The target was a regulator protein from Alphaproteobacteria.

Target sequence: MTDSAEPTTVRRVRIMIVEDDALVALGIRCTLDELGYEVCGVAASEPEALALAGRTQPELALMDIRLRGPTDGIDTARRLRAEFGIRSVYLSAYTDHQTMSRITSTYPLGFVQKPYSAVQLRMALDLAVRRLGA

Starting nanobody, the binder (both chains numbered sequentially): QVQLVESGGGLVQAGGSLRLSCAASGSDVGDHYMGWYRQAPGKQRELVAAILSSGTTNYADSVKGRFTISRDNAKNTVYLQMNSLKPGDTAVYYCNLKEFRGLYVIDYWGQGTQVTVSS

Predicted structure:
Amino acid sequence: MTDSAEPTTVRRVRIMIVEDDALVALGIRCTLDELGYEVCGVAASEPEALALAGRTQPELALMDIRLRGPTDGIDTARRLRAEFGIRSVYLSAYTDHQTMSRITSTYPLGFVQKPYSAVQLRMALDLAVRRLGA
Amino acid sequence: QVQLVESGGGLVQAGGSLRLSCAASGSDVGDHYMGWYRQAPGKQRELVAAILSSGTTNYADSVKGRFTISRDNAKNTVYLQMNSLKPGDTAVYYCNLKEFRGLYVIDYWGQGTQVTVSS
Repeated sequence: MTDSAEPTTVRRVRIMIVEDDALVALGIRCTLDELGYEVCGVAASEPEALALAGRTQPELALMDIRLRGPTDGIDTARRLRAEFGIRSVYLSAYTDHQTMSRITSTYPLGFVQKPYSAVQLRMALDLAVRRLGA
Repeated sequence: QVQLVESGGGLVQAGGSLRLSCAASGSDVGDHYMGWYRQAPGKQRELVAAILSSGTTNYADSVKGRFTISRDNAKNTVYLQMNSLKPGDTAVYYCNLKEFRGLYVIDYWGQGTQVTVSS
């Protein structure tokens, strides 16, 4: 915990990964590391994501729409924004109109359709970080 | 050189109101994320309210309906109107400006203003 009030700090944008498949999450983390992003943690569920957000205060979440449990990634993103001001870049395979409408209602930073390359993820994240604060 | 100066804190009885101001220099408040954070003794600094360059606002659940963040771009100032104050709102309140620079964030902080709410 940082108690001192330093007038200016410079740090990397912190990204939280929300993904319930450990191998997929590891792959995403490795890609983000190679691209120079700081991964502050991985959450596999909504409760984990909320707890991690409170501890690490990321600027954005990479959000897999499908999660195990009673809530999906869109519900999780809604809670992250409402409680912490954290916005999401979604990762999803095919998405119908109703699901896209739910995504849009969460004030997202972007959307990446699976399957994607590291370049496509980089481009989506570059755009997303430019939208931070907007 | 970005600088942030908070004012408007003080001692107030529960149920009362205060308005905090954050005067910025060296950067335009209308172009950036502006936030109010607070820190009580022994606790982590927490987000209270934010206003984005778009004008979109966000509030911590504990202050929704009681606090309002706003800005005046001509005066380069951000405000936090705090109504229906509770003893639990007692904290040092800090103004924050964030500049997003690619992979990096530059956080600017004021020195803080004390708000004390007596029961």

Nobody measured binding here, and every structure and effect came from a predictive model.

## Mutant 1

There was reason to expect that L103→V/Y104→L/I106→D, all in CDR3, would weaken binding. Originally, L103 hydrogen-bonded backbone to backbone with target V13, Y104 engaged target R12, and I106 rested on target V10. The mutant docked differently, with V103 against target Y116 and S117, L104 grazing that region, and D106 without a stable partner. We kept the starting sequence as the working design.

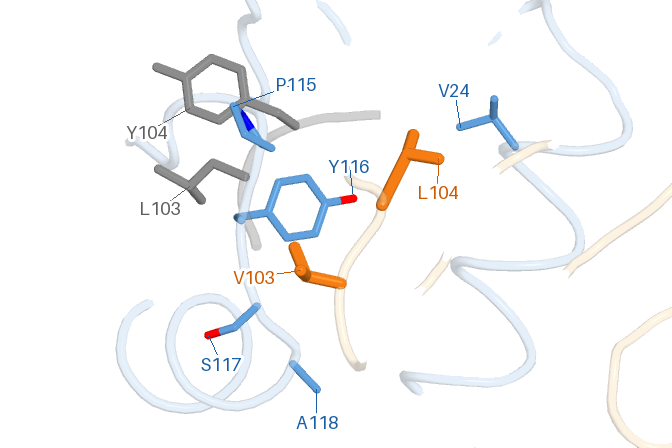
L103→V/Y104→L near target P115, Y116 and S117, with the old binder overlaid on the new pose; old side chains are gray, new ones orange and target residues blue. Here and below, any dashes link polar atoms that lie close in one sampled model; the discussion ignores those that don't recur across predictions.

## Mutant 2

The model suggested that T56→W/D107→E raised affinity. In CDR2, T56 had touched target Y107, and the larger tryptophan also reached target R81. In CDR3, E107 preserved the aspartate's backbone bond to target T9 and salt bridge to target R11, while binder F100 gained contact with target E59. The ring's extra surface plausibly helped, though neither mutation was tried alone. This became the working design.

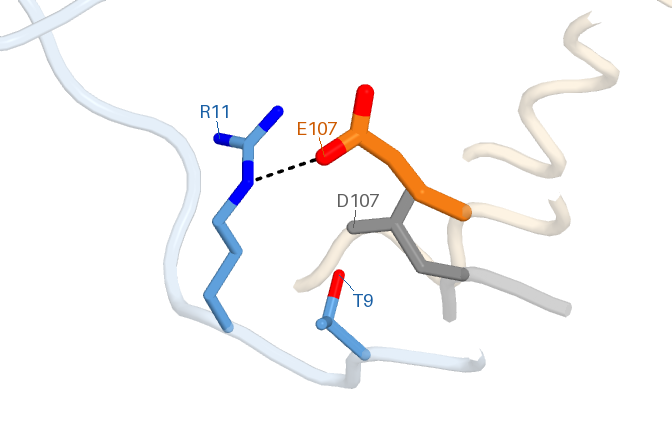
D107→E beside target T9 and R11.

## Mutant 3

S53→T/L103→W/Y104→T was predicted to bind less well than the working design. W103 kept its backbone bond and spread over target V13, Y37, L125 and V129. But T104 gave up the tyrosine's packing on target R12, T53 lost its backbone-to-backbone bond with target G133, and binder D61 came near the like-charged target E83. Those costs may have outweighed the added packing.

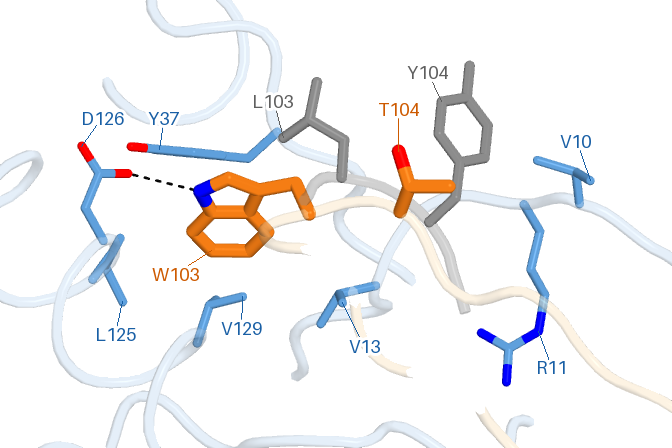
L103→W/Y104→T among target V10, R11, V13, Y37, L125, D126 and V129.

## Mutant 4

S54→A/Y59→P, in CDR2, loosened the modelled hold on the target. Alanine lacked the hydroxyl for serine's hydrogen bond to target Y107, although its backbone bonded to target A134. Position 59 only brushed target A82 either way, so any cost of proline may have lain in backbone shape. Binder E107 also approached target E59, another acid.

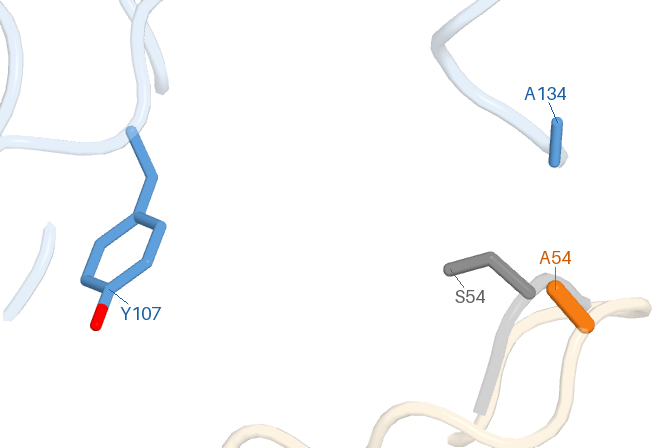
S54→A near target Y107 and A134.

## Mutant 5

Predicted affinity for W56→L/Y104→H/Y108→L fell sharply. These aromatic residues had covered target R81 and Y107, R12, and T8, respectively. Shrinking them together perhaps removed too much surface, but the model could not place the mutant reliably, leaving no new contacts to inspect.

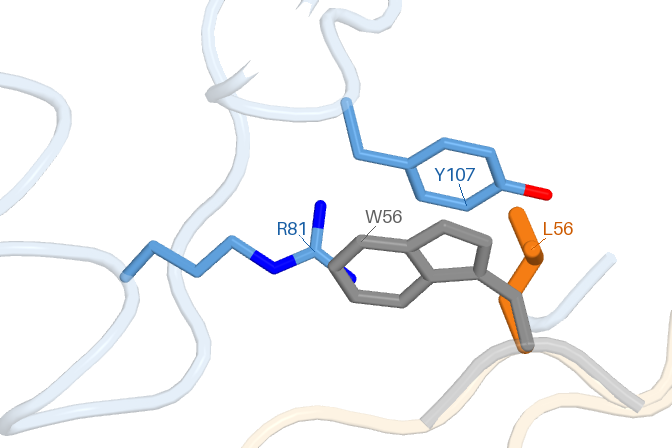
W56→L overlaid on the earlier pose, beside target R81 and Y107.

## Mutant 6

We could expect W56→E/N58→L to weaken binding. Both CDR2 positions had engaged R81 on a target helix, W56 by packing and N58 through hydrogen bonds as well. E56 formed a salt bridge with that arginine, while L58, whose side chain could not hydrogen-bond, lay on target G85. The new charge pair apparently did not repay the losses.

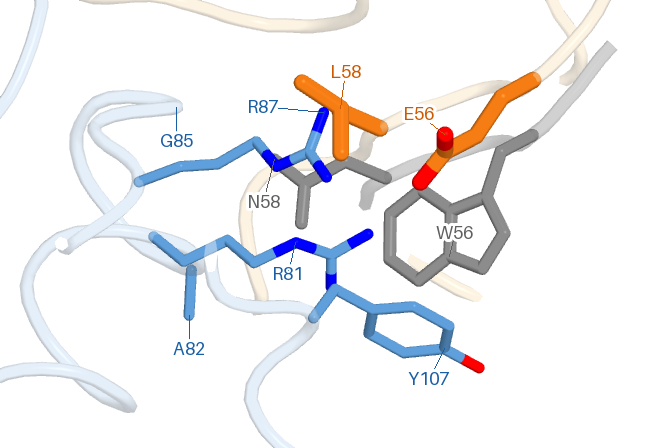
W56→E/N58→L around target R81, A82, G85, R87 and Y107.

## Mutant 7

According to the model, V105→E/E107→F left affinity far lower, and no dependable pose emerged. V105 and E107 had paired with the target backbone at R11 and T9, like one strand lying along another. The mutations put a charge where valine had packed on target R11 and removed that arginine's salt-bridge partner. Either could have undermined the pairing.

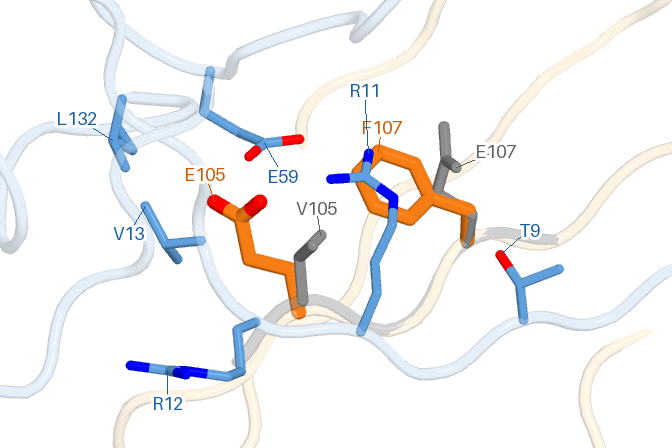
V105→E/E107→F overlaid on the earlier pose, near target T9, R11, R12 and V13.

## Mutant 8

N58→D/L103→F/Y104→D made a much poorer predicted binder, with no trustworthy placement. N58 had bonded to target R81, L103 had rested on target G36 and Y37, and Y104 had covered target R12. Aspartates facing arginines looked reasonable chemically, but charge might not replace a ring's packing. We could not single out the responsible mutation.

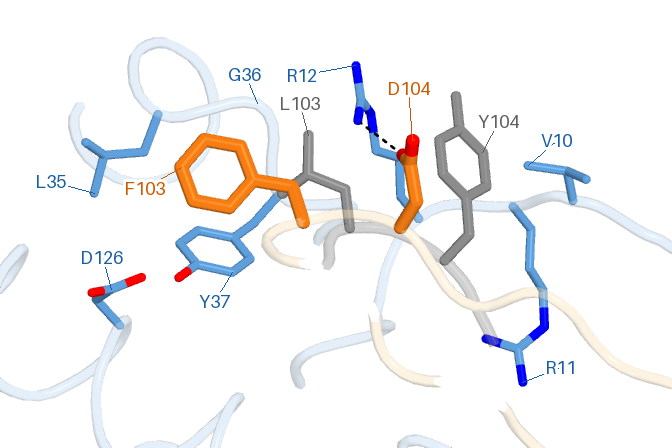
L103→F/Y104→D with target R11, R12, G36 and Y37.

## Mutant 9

W56→T/N58→L left the computed grip looser. Threonine made no lasting contact where tryptophan had covered target R81 and Y107, and leucine merely skimmed R81. As in mutant 6, CDR2 seemed to suffer from losing the ring and its polar neighbor together.

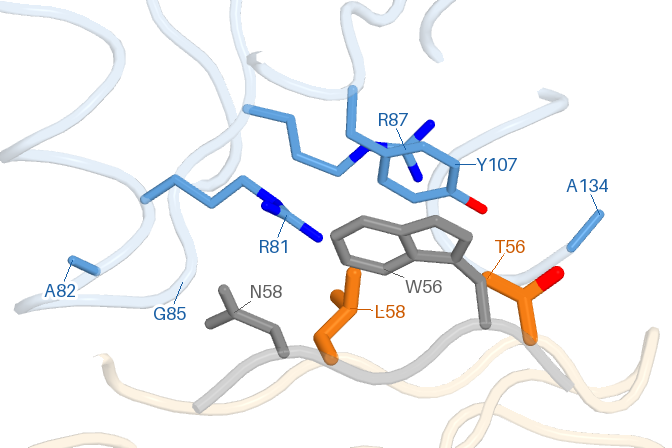
W56→T/N58→L near target R81, R87 and Y107.

## Mutant 10

Predicted affinity went down with L52→I/S54→Y. L52 had nestled against target Y107, G133 and A134, whereas isoleucine only grazed target R87. Tyrosine lost serine's hydrogen bond to target Y107 and made just glancing contacts. Binder F100 picked up target V129, but earlier branching and greater bulk apparently suited this part of CDR2 poorly.

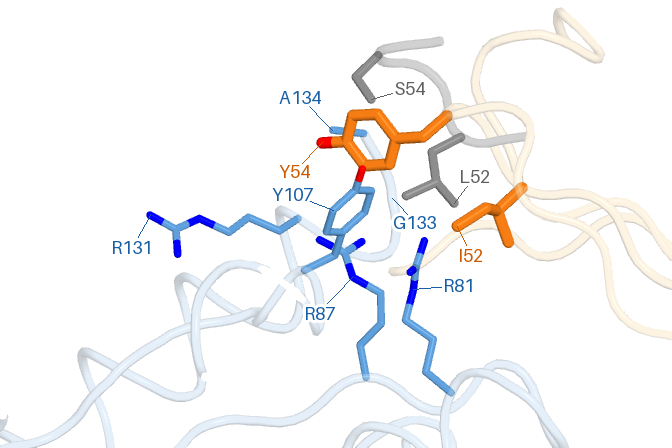
L52→I/S54→Y near target R87, Y107, G133 and A134.

## Mutant 11

G102→K/Y108→D, in CDR3, was expected to make binding weaker. Lysine, like glycine, hardly met the target. D108 kept the tyrosine's contact with target T8 and added a hydrogen bond, while binder Y104 gained target V10. The contacts did not explain the decline.

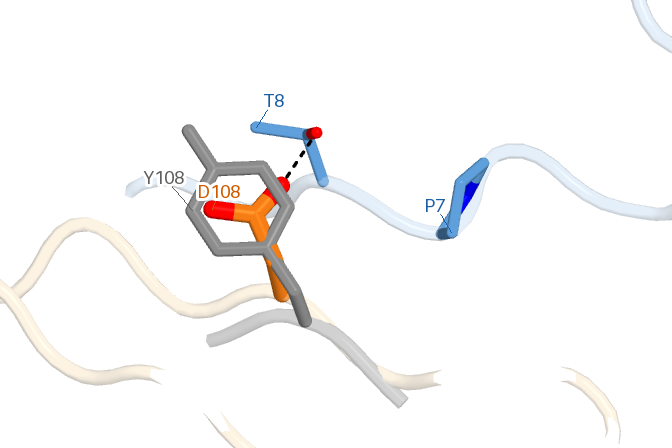
Y108→D beside target P7 and T8.

## Mutant 12

The model put affinity higher for N58→D/L103→S. D58 replaced asparagine's hydrogen bonds to target R81 with a salt bridge. S103 retained leucine's backbone bond to target V13 and its packing on the target's G36–Y37 loop, and added a hydrogen bond to the G36 backbone. That loop seemed to welcome a small polar side chain.

Binder W56 left target R81 and hydrogen-bonded to target Y107, while binder L52 gained target L132. Since N58→D had also appeared in mutant 8, it clearly guaranteed nothing by itself. We carried both mutations into the working design.

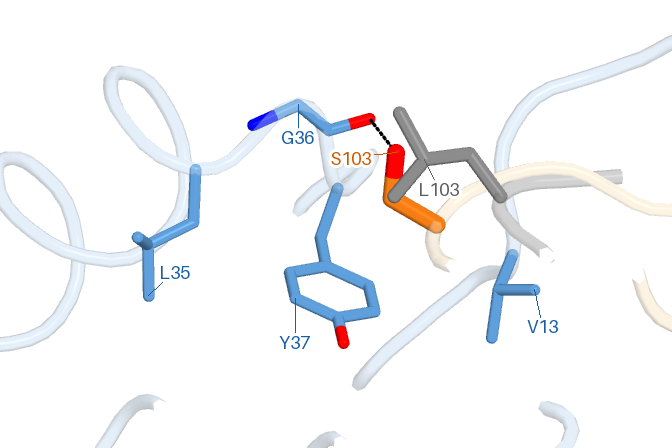
L103→S beside target V13, L35, G36 and Y37.

## Mutant 13

W56→R/D58→E was a poorer binder than the working design in the prediction. E58 maintained the salt bridge to target R81, and R56 still engaged target Y107, but tryptophan's packing on target R87 was gone. A flexible, positive side chain probably suited this arginine-rich patch less well than a broad ring.

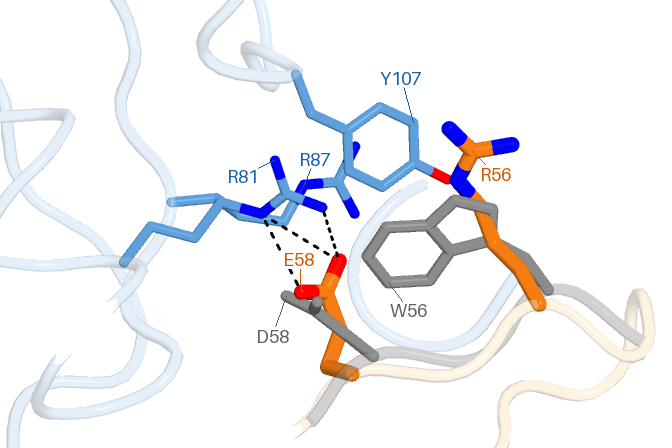
W56→R/D58→E with target R81, R87 and Y107.

## Mutant 14

I106→L/E107→D/Y108→I tightened the predicted hold. L106 and I108 both settled on target T9, whereas their predecessors had touched target V10 and T8. The restored D107 kept the backbone bond to T9 and the salt bridge to target R11, and also packed against that arginine. The end of CDR3 may have fitted more snugly, though the credit belonged to the set. This became the working design.

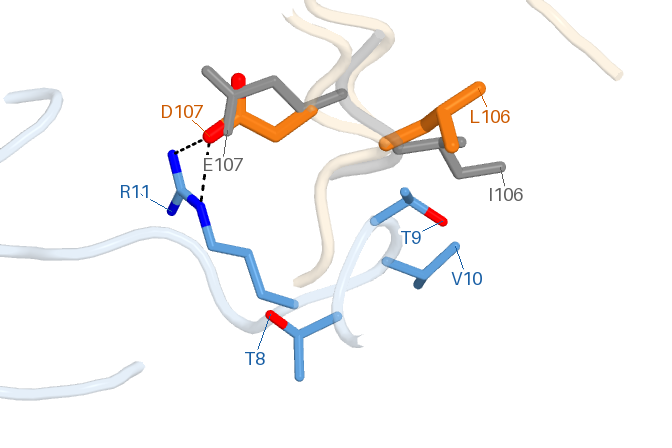
I106→L/E107→D along target T8, T9, V10 and R11.

## Mutant 15

With Y33→F/Y104→S/L106→R, predicted affinity dropped steeply and the binder took another pose. Y104 had covered target V10, R11 and R12, and L106 had touched target T9; neither replacement found a steady partner. In CDR1, Y33 had brushed target L132 and G133, but F33 lay on target L26 and C30. Lost CDR3 packing plausibly released the original site.

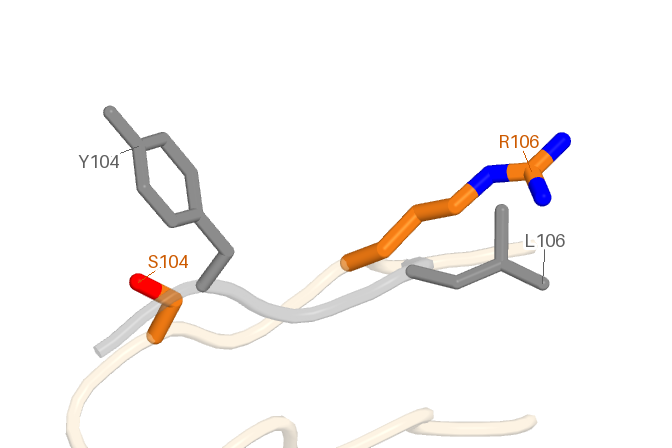
Y104→S/L106→R with the old binder overlaid on the new pose and no target residue near enough to draw.

## Mutant 16

K98→Q/S103→R, in CDR3, was expected to weaken binding greatly, and the model gave no credible pose. Glutamine removed a positive charge near target R11, but lysine had also touched target E59. Arginine put a long, charged side chain where serine had fitted against target G36 and Y37. Crowding there was possible but unproven.

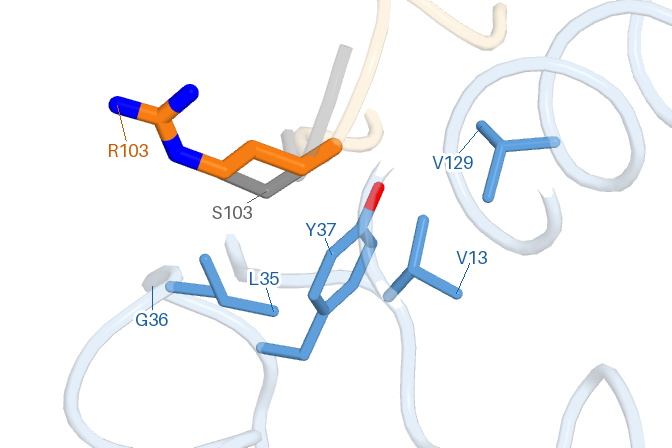
S103→R near target V13, G36, Y37 and V129.

## What the predictions favored

The best design was mutant 14, carrying T56→W/N58→D/L103→S/I106→L/Y108→I. It was predicted to bind far better than the start, with a confidently modelled interface.

Final sequence: QVQLVESGGGLVQAGGSLRLSCAASGSDVGDHYMGWYRQAPGKQRELVAAILSSGWTDYADSVKGRFTISRDNAKNTVYLQMNSLKPGDTAVYYCNLKEFRGSYVLDIWGQGTQVTVSS

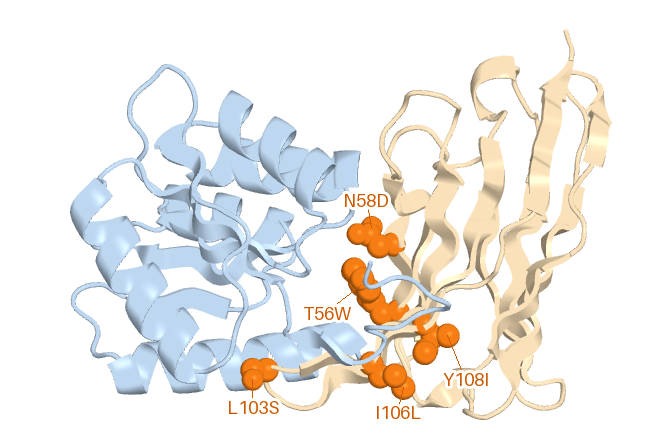
The final complex, with the target pale blue, the binder pale orange and side chains differing from the start as orange spheres.

Because mutations always came in groups, preferences at single positions remained inferences. The predictions favored a CDR3 whose positions 103, 105 and 107 paired with the target backbone at V13, R11 and T9. That stretch did best with a small polar residue at 103, tyrosine at 104, aliphatic residues at 105, 106 and 108, and an acid at 107 facing target R11. Binder F100 supplied hydrophobic packing on target V13, V129 and L132.

In CDR2, the model favored leucine at 52 and serines at 53 and 54 against the target's C-terminus, tryptophan at 56 on target R87, and aspartate at 58 opposite target R81. Framework residues extended the interface, including binder L47 on target F84.

The combinations to avoid, on these predictions, replaced binder Y104 or W56, put bulky residues at 103, or stripped the acid from 107 while charging 105. This arginine-rich target appeared to want well-placed acids alongside intact packing and backbone pairing.